Shaping a minibinder against a YhcG N-terminal domain

The site on this target, a YhcG N-terminal domain-containing protein from Bacteroidota, mixes nonpolar side chains with serines, asparagines and charged groups. A binder has to cover the greasy surface while compensating any polar group that it pulls away from water.

The target sequence is: MERALHNIDENLLESIKHIFLNARKNVTQKINQDLILTYWQIGKEIVETEQKNNIDNQTSRQIILNLSKQLTNEIGKGFSRSNLFNMRKFYIEYPNVQTLSGHLGNKPTGI

The starting binder, a helical protein of 88 residues, is: SEEIREEFLKDLRELMKKYGMSEESIEKILSFYREQGPDTPDEFALVAYGALIDYVAEYGEGEENNEKNEKLFDDLLEILRKARKKLQ

All structures and effects here come from computing and comparing models of the complex, not from measurement. Each variant makes one change to the working design, meaning the best binder so far, and is judged against it.

The first variant changes binder Gly37 to Asn, in a loop where the glycine has no lasting contact with the target. When it comes to this change, predicted binding gets better, and Asn37 is kept. The asparagine makes no steady contact either, but binder Lys28 and Ile29 now meet target Ile31, while binder Asn66 loosens its hold on target Ser82. The benefit may be indirect, through the shape of the loop.

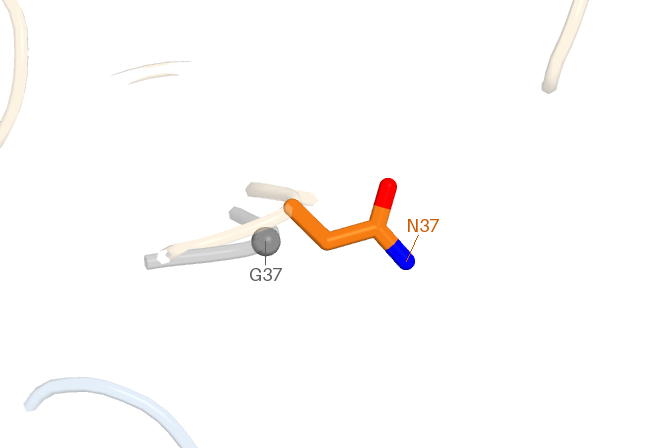
Gly37 to Asn, with the old binder laid onto the new pose and no target residue near enough to draw; close-ups show old side chains in gray, new ones in orange and target residues in blue. The close-ups each come from a single predicted structure, whose polar contacts are dashed; only those that persist from model to model count as bonds in the text.

In the binder's fourth helix, Asn66, which now only grazes target Arg81 and Ser82, changes to Glu. Modelled engagement of the target intensifies, and Glu66 joins the working design. The glutamate forms a salt bridge with Arg81 and hydrogen bonds to the side chain and backbone of Ser82. A negative charge probably suits this combination of hydrogen bond donors and nearby positive charge.

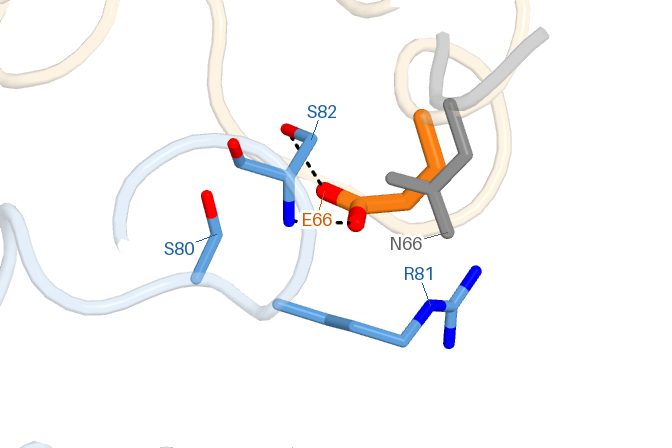
Asn66 to Glu, with target Ser80, Arg81 and Ser82.

Binder Pro41, in the third helix, lightly brushes target Tyr94. By prediction, the Pro41 to Ala variant should bind about as well as the working design, so proline stays. Alanine touches Tyr94 just as faintly, which suggests that the proline ring adds little to the interface.

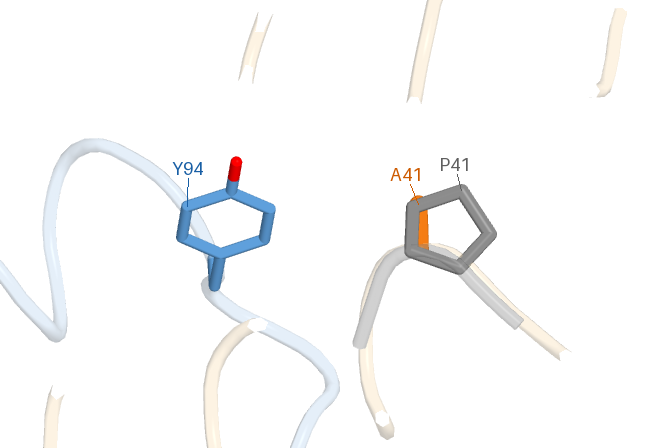
Pro41 to Ala, beside target Tyr94.

Binder Phe73, in the fourth helix, rests against target Asn86. Computed for Phe73 to Gln: far weaker binding, and the change is dropped. Glutamine hydrogen bonds to Asn86 and reaches target Phe85 and Lys89, while binder Lys28 and Phe32 lose contact with target Ile31. The new bond may not repay the cost of taking an amide out of water.

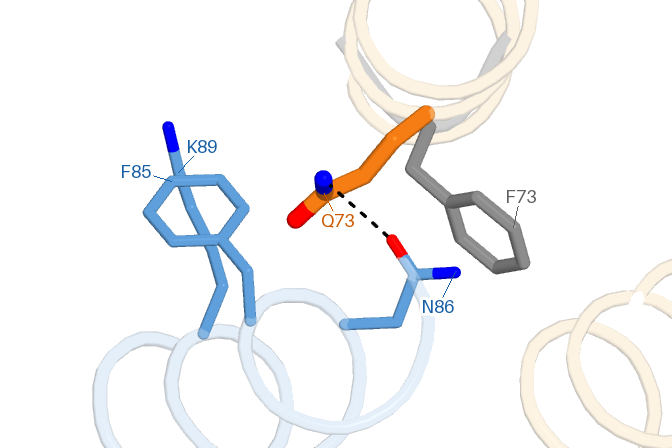
Phe73 to Gln, with target Phe85, Asn86 and Lys89.

In the second helix, binder Phe32 lies against target Ile31, Gln33 and Ile36. Now, when it comes to Phe32 to Trp, predicted binding gets worse, and phenylalanine stays. Tryptophan keeps those neighbors and adds target Asn32, but binder Arg84 loses its salt bridge and hydrogen bond to target Glu93. The larger ring may shift how the whole binder sits.

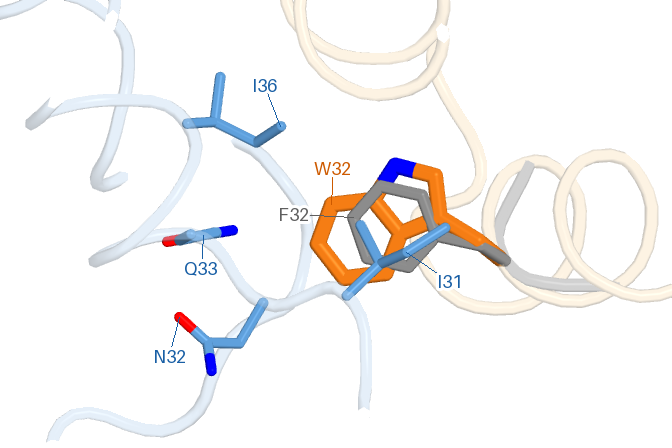
Phe32 to Trp, with target Ile31, Asn32, Gln33 and Ile36.

The next change is Leu46 to Tyr, in the binder's third helix, where leucine nestles among target Ile36, Phe90, Val97 and Leu104. Predicted engagement wanes, so leucine is retained. Tyrosine hydrogen bonds to the backbone of target Gln33 and reaches Ser101, but gives up Phe90. This nonpolar patch probably fits a compact, branched side chain better than a long ring with a polar tip.

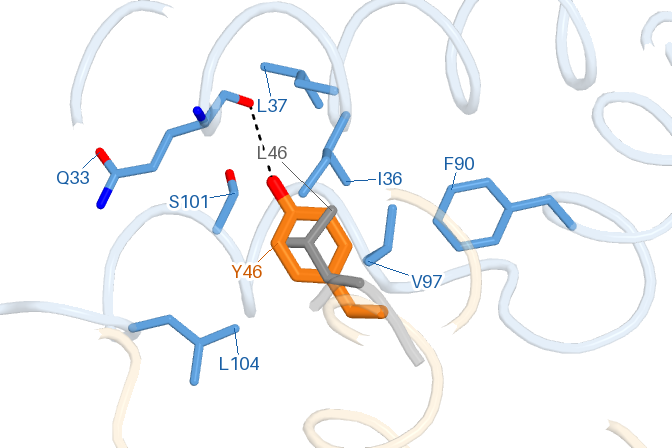
Leu46 to Tyr, among target residues including Gln33, Ile36, Phe90, Val97 and Leu104.

Binder Glu70, in the fourth helix, makes only glancing contact with target Ser82 and Phe85. The Glu70 to Leu variant is expected to bind more tightly, and it becomes the working design. Leucine settles against both residues, and the backbone of binder Asn69 gains a hydrogen bond to target Asn86. A hydrocarbon side chain is likely a better partner than a carboxylate for the Phe85 ring.

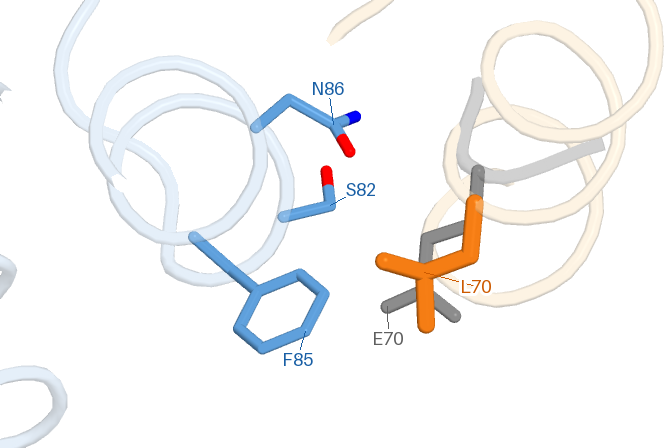
Glu70 to Leu, with target Ser82, Phe85 and Asn86.

In the third helix, binder Ile53 touches target Tyr39 and Met87, and its backbone hydrogen bonds to target Asn83. Computed for Ile53 to Met: essentially unaltered binding, so isoleucine stays. Methionine keeps Tyr39 and Met87 and lies along Asn83 and Asn86, though the backbone bond is gone. A flexible nonpolar chain of similar volume seems to fill the space equally well.

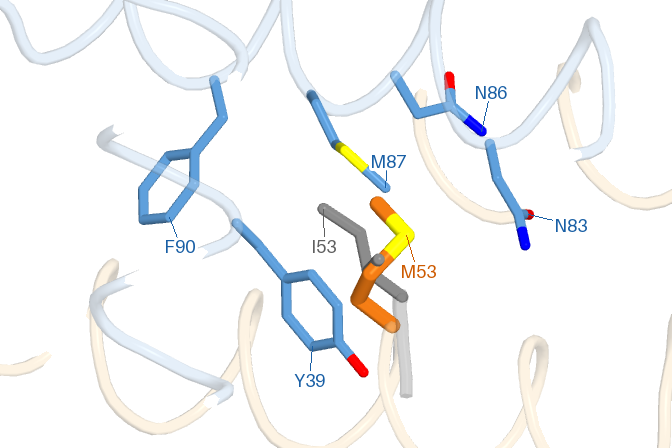
Ile53 to Met, with target Tyr39, Asn83, Asn86, Met87 and Phe90.

Binder Leu77, in the fourth helix, leans on target Lys89 and Glu93. With Leu77 to Val, predicted binding stays about where it was, and the change is not adopted. The shorter valine keeps Glu93 but no longer reaches Lys89, so that contact appears to matter little.

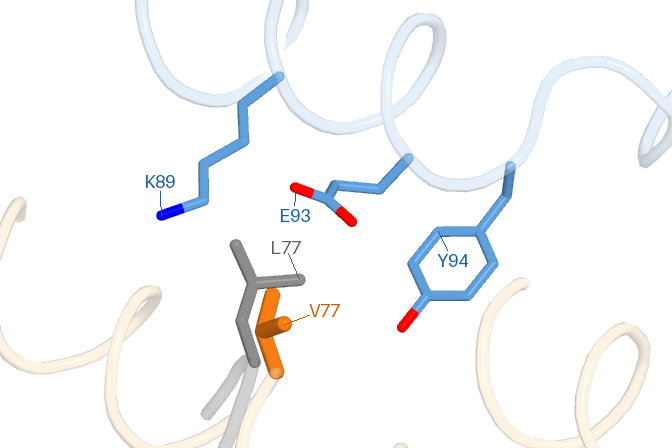
Leu77 to Val, with target Lys89, Glu93 and Tyr94.

In the second helix, binder Gln36, which skims target Gln33, Leu104 and Gly105, changes to Asn. Modelled engagement persists much as before, and glutamine remains. Asparagine hydrogen bonds to Gln33 and sits against Leu104. The bond may simply replace one that the amide otherwise makes with water.

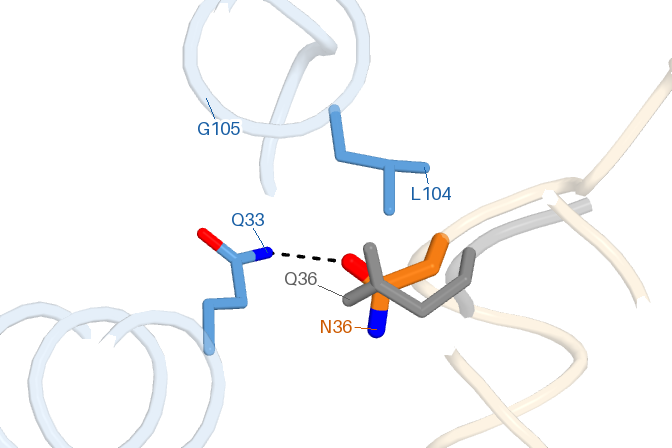
Gln36 to Asn, with target Gln33, Leu104 and Gly105.

Binder Glu66 at this stage contacts target Ser82, hydrogen bonding to its side chain and backbone. The Glu66 to Asn variant, which restores the starting residue, is predicted to bind less tightly, so glutamate stays. Asparagine makes the same Ser82 contacts, but the bond from binder Asn69 to target Asn86 disappears. Both comparisons at this position favor glutamate, perhaps because its charge helps near target Arg81 even without a direct salt bridge.

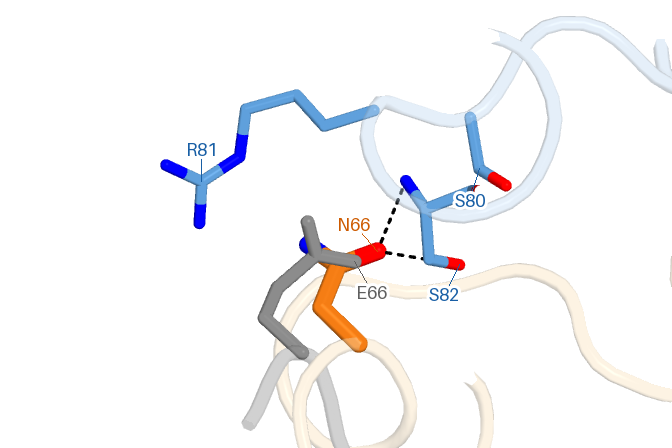
Glu66 to Asn, with target Ser80, Arg81 and Ser82.

Binder Leu46 now lies among target Ile36, Leu37, Val97 and Leu104. Computed for Leu46 to Ser: weaker binding, and leucine is kept. Serine scarcely reaches the patch, and binder Tyr49 loses its hold on target Asn86. Taken with the tyrosine result, this suggests that the position needs a nonpolar side chain of medium size.

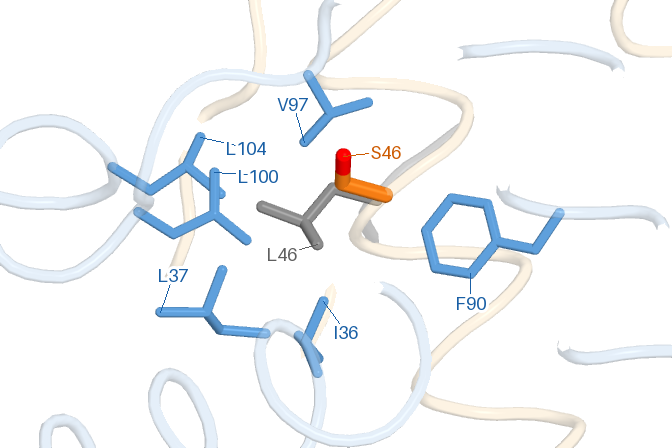
Leu46 to Ser, with target Ile36, Leu37, Phe90, Val97, Leu100 and Leu104.

Binder Asn69, in the fourth helix, hydrogen bonds through its backbone to target Asn86. When it comes to Asn69 to Ser, predicted binding gets worse, and asparagine stays. Serine also bonds to Asn86, but binder Tyr49 loses its contacts there, and binder Phe32 parts from target Ile36. The cost may lie in disturbing these aromatic residues.

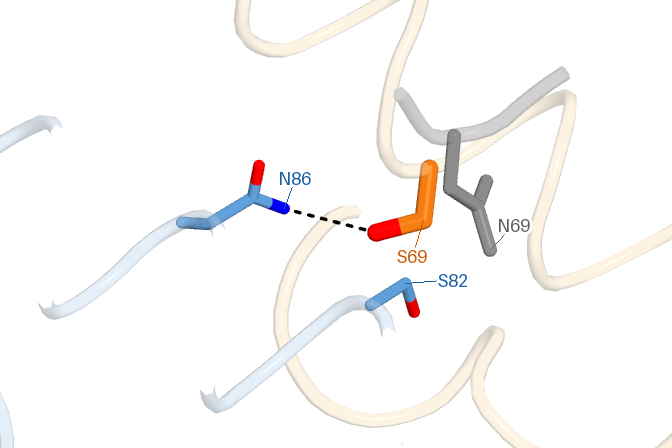
Asn69 to Ser, with target Ser82 and Asn86.

Binder Ile53, still against target Tyr39 and Met87 and bonded through its backbone to Asn83, next changes to Trp. Engagement weakens in the model, and the variant is set aside. Tryptophan touches target Ile36 and Tyr39 but loses Met87 and the Asn83 bond, while binder Tyr49 and Asp54 lose hydrogen bonds too. Since methionine is tolerated, the likely problem is the bulk of the rigid ring.

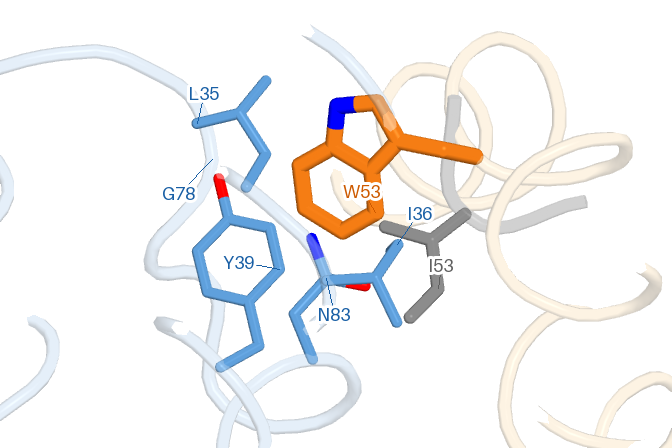
Ile53 to Trp, with the old binder laid onto the new pose, near target Leu35, Ile36, Tyr39, Gly78 and Asn83.

Binder Asp54, in the third helix, touches and hydrogen bonds to target Tyr39. The Asp54 to Phe variant is expected to bind about as well as the working design, which keeps aspartate. Phenylalanine leaves Tyr39 for target Gln29, Lys30, Ile31 and Leu35. The new packing plausibly offsets the lost hydrogen bond.

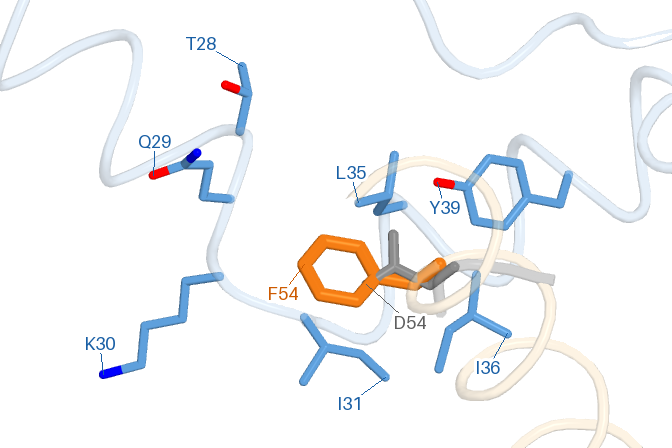
Asp54 to Phe, among target residues including Gln29, Lys30, Ile31, Leu35 and Tyr39.

Binder Phe73 continues to rest on target Asn86. Computed for Phe73 to Met: much the same binding, so phenylalanine remains. Methionine covers the same residue, suggesting that a sizeable nonpolar side chain is enough here, with or without a ring.

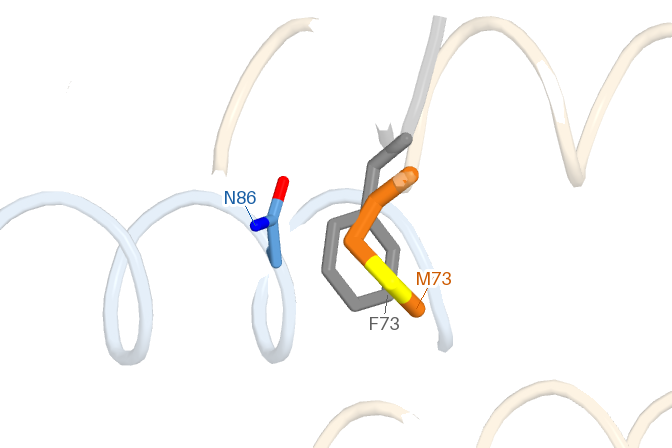
Phe73 to Met, beside target Asn86.

The change of binder Phe73 to Gln comes up again, replacing the ring against target Asn86 in a design that now carries Leu70. Here predicted binding gets worse, though less sharply than before, and phenylalanine stays. Glutamine touches Asn86 without a hydrogen bond, and binder Leu70 and Asp42 lose target Phe85 and Val97, respectively. Because the similarly sized methionine is tolerated, polarity is the probable cause.

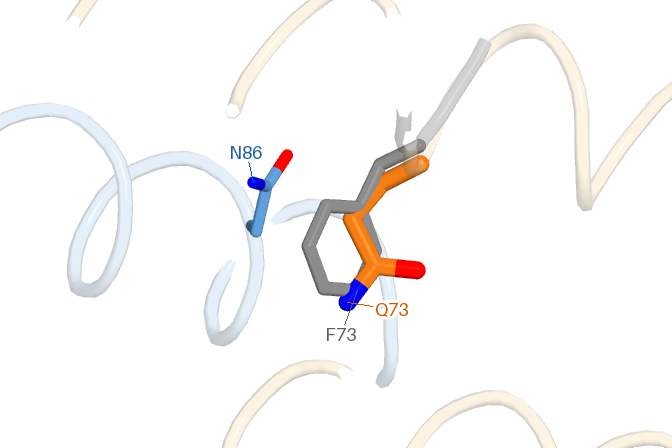
Phe73 to Gln, beside target Asn86.

In the third helix, binder Glu58, which forms a salt bridge with target Lys77, changes to Asp. Predicted engagement holds about steady, and glutamate is retained. Aspartate preserves the bridge, probably because the flexible lysine can accommodate either length of acid.

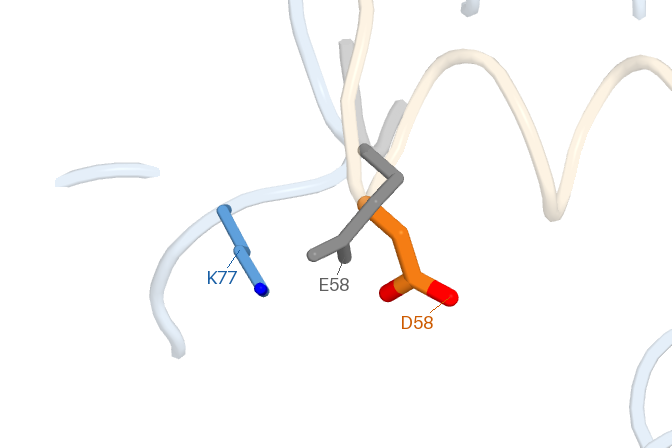
Glu58 to Asp, beside target Lys77.

The best design overall carries Gly37 to Asn, Asn66 to Glu and Glu70 to Leu, and its predicted binding is far better than that of the starting binder.

Its sequence is: SEEIREEFLKDLRELMKKYGMSEESIEKILSFYREQNPDTPDEFALVAYGALIDYVAEYGEGEENEEKNLKLFDDLLEILRKARKKLQ

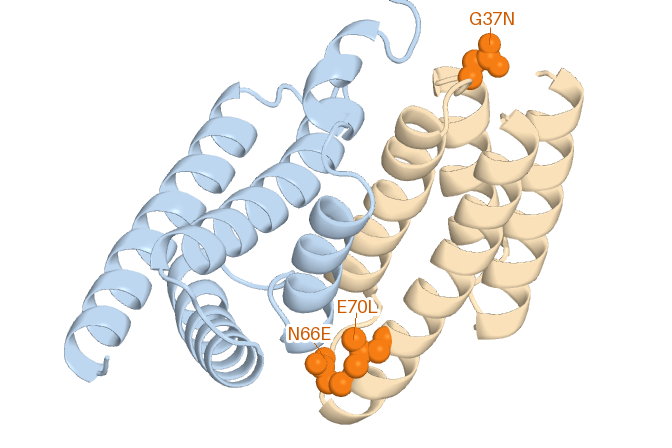
The whole final complex, with the target in pale blue, the binder in pale orange and the side chains that differ from the start as orange spheres.

The predictions favor an interface carried mainly by the binder's third and fourth helices, with nonpolar side chains matched to the available space. Leucine suits position 46, against target Ile36, Leu37, Val97 and Leu104, and position 70, against target Phe85. Isoleucine or methionine suits position 53, and phenylalanine or methionine suits position 73, even though its target partner, Asn86, is polar. In the second helix, phenylalanine is preferred to tryptophan at position 32.

Among the binder's polar positions, the models favor glutamate at 66, near target Arg81 and Ser82, and asparagine at 37 and 69, possibly for indirect reasons. Either acid serves at 58. The contacts of binder Tyr49 with target Asn86 look worth protecting, since several variants with weaker predicted binding lose them.

The predictions argue against oversized rings at binder positions 32, 46 and 53, and against polar replacements at 46 and 73. On this surface, an added contact or hydrogen bond is not enough by itself to improve predicted binding: the side chain's size and polarity also need to suit its surroundings.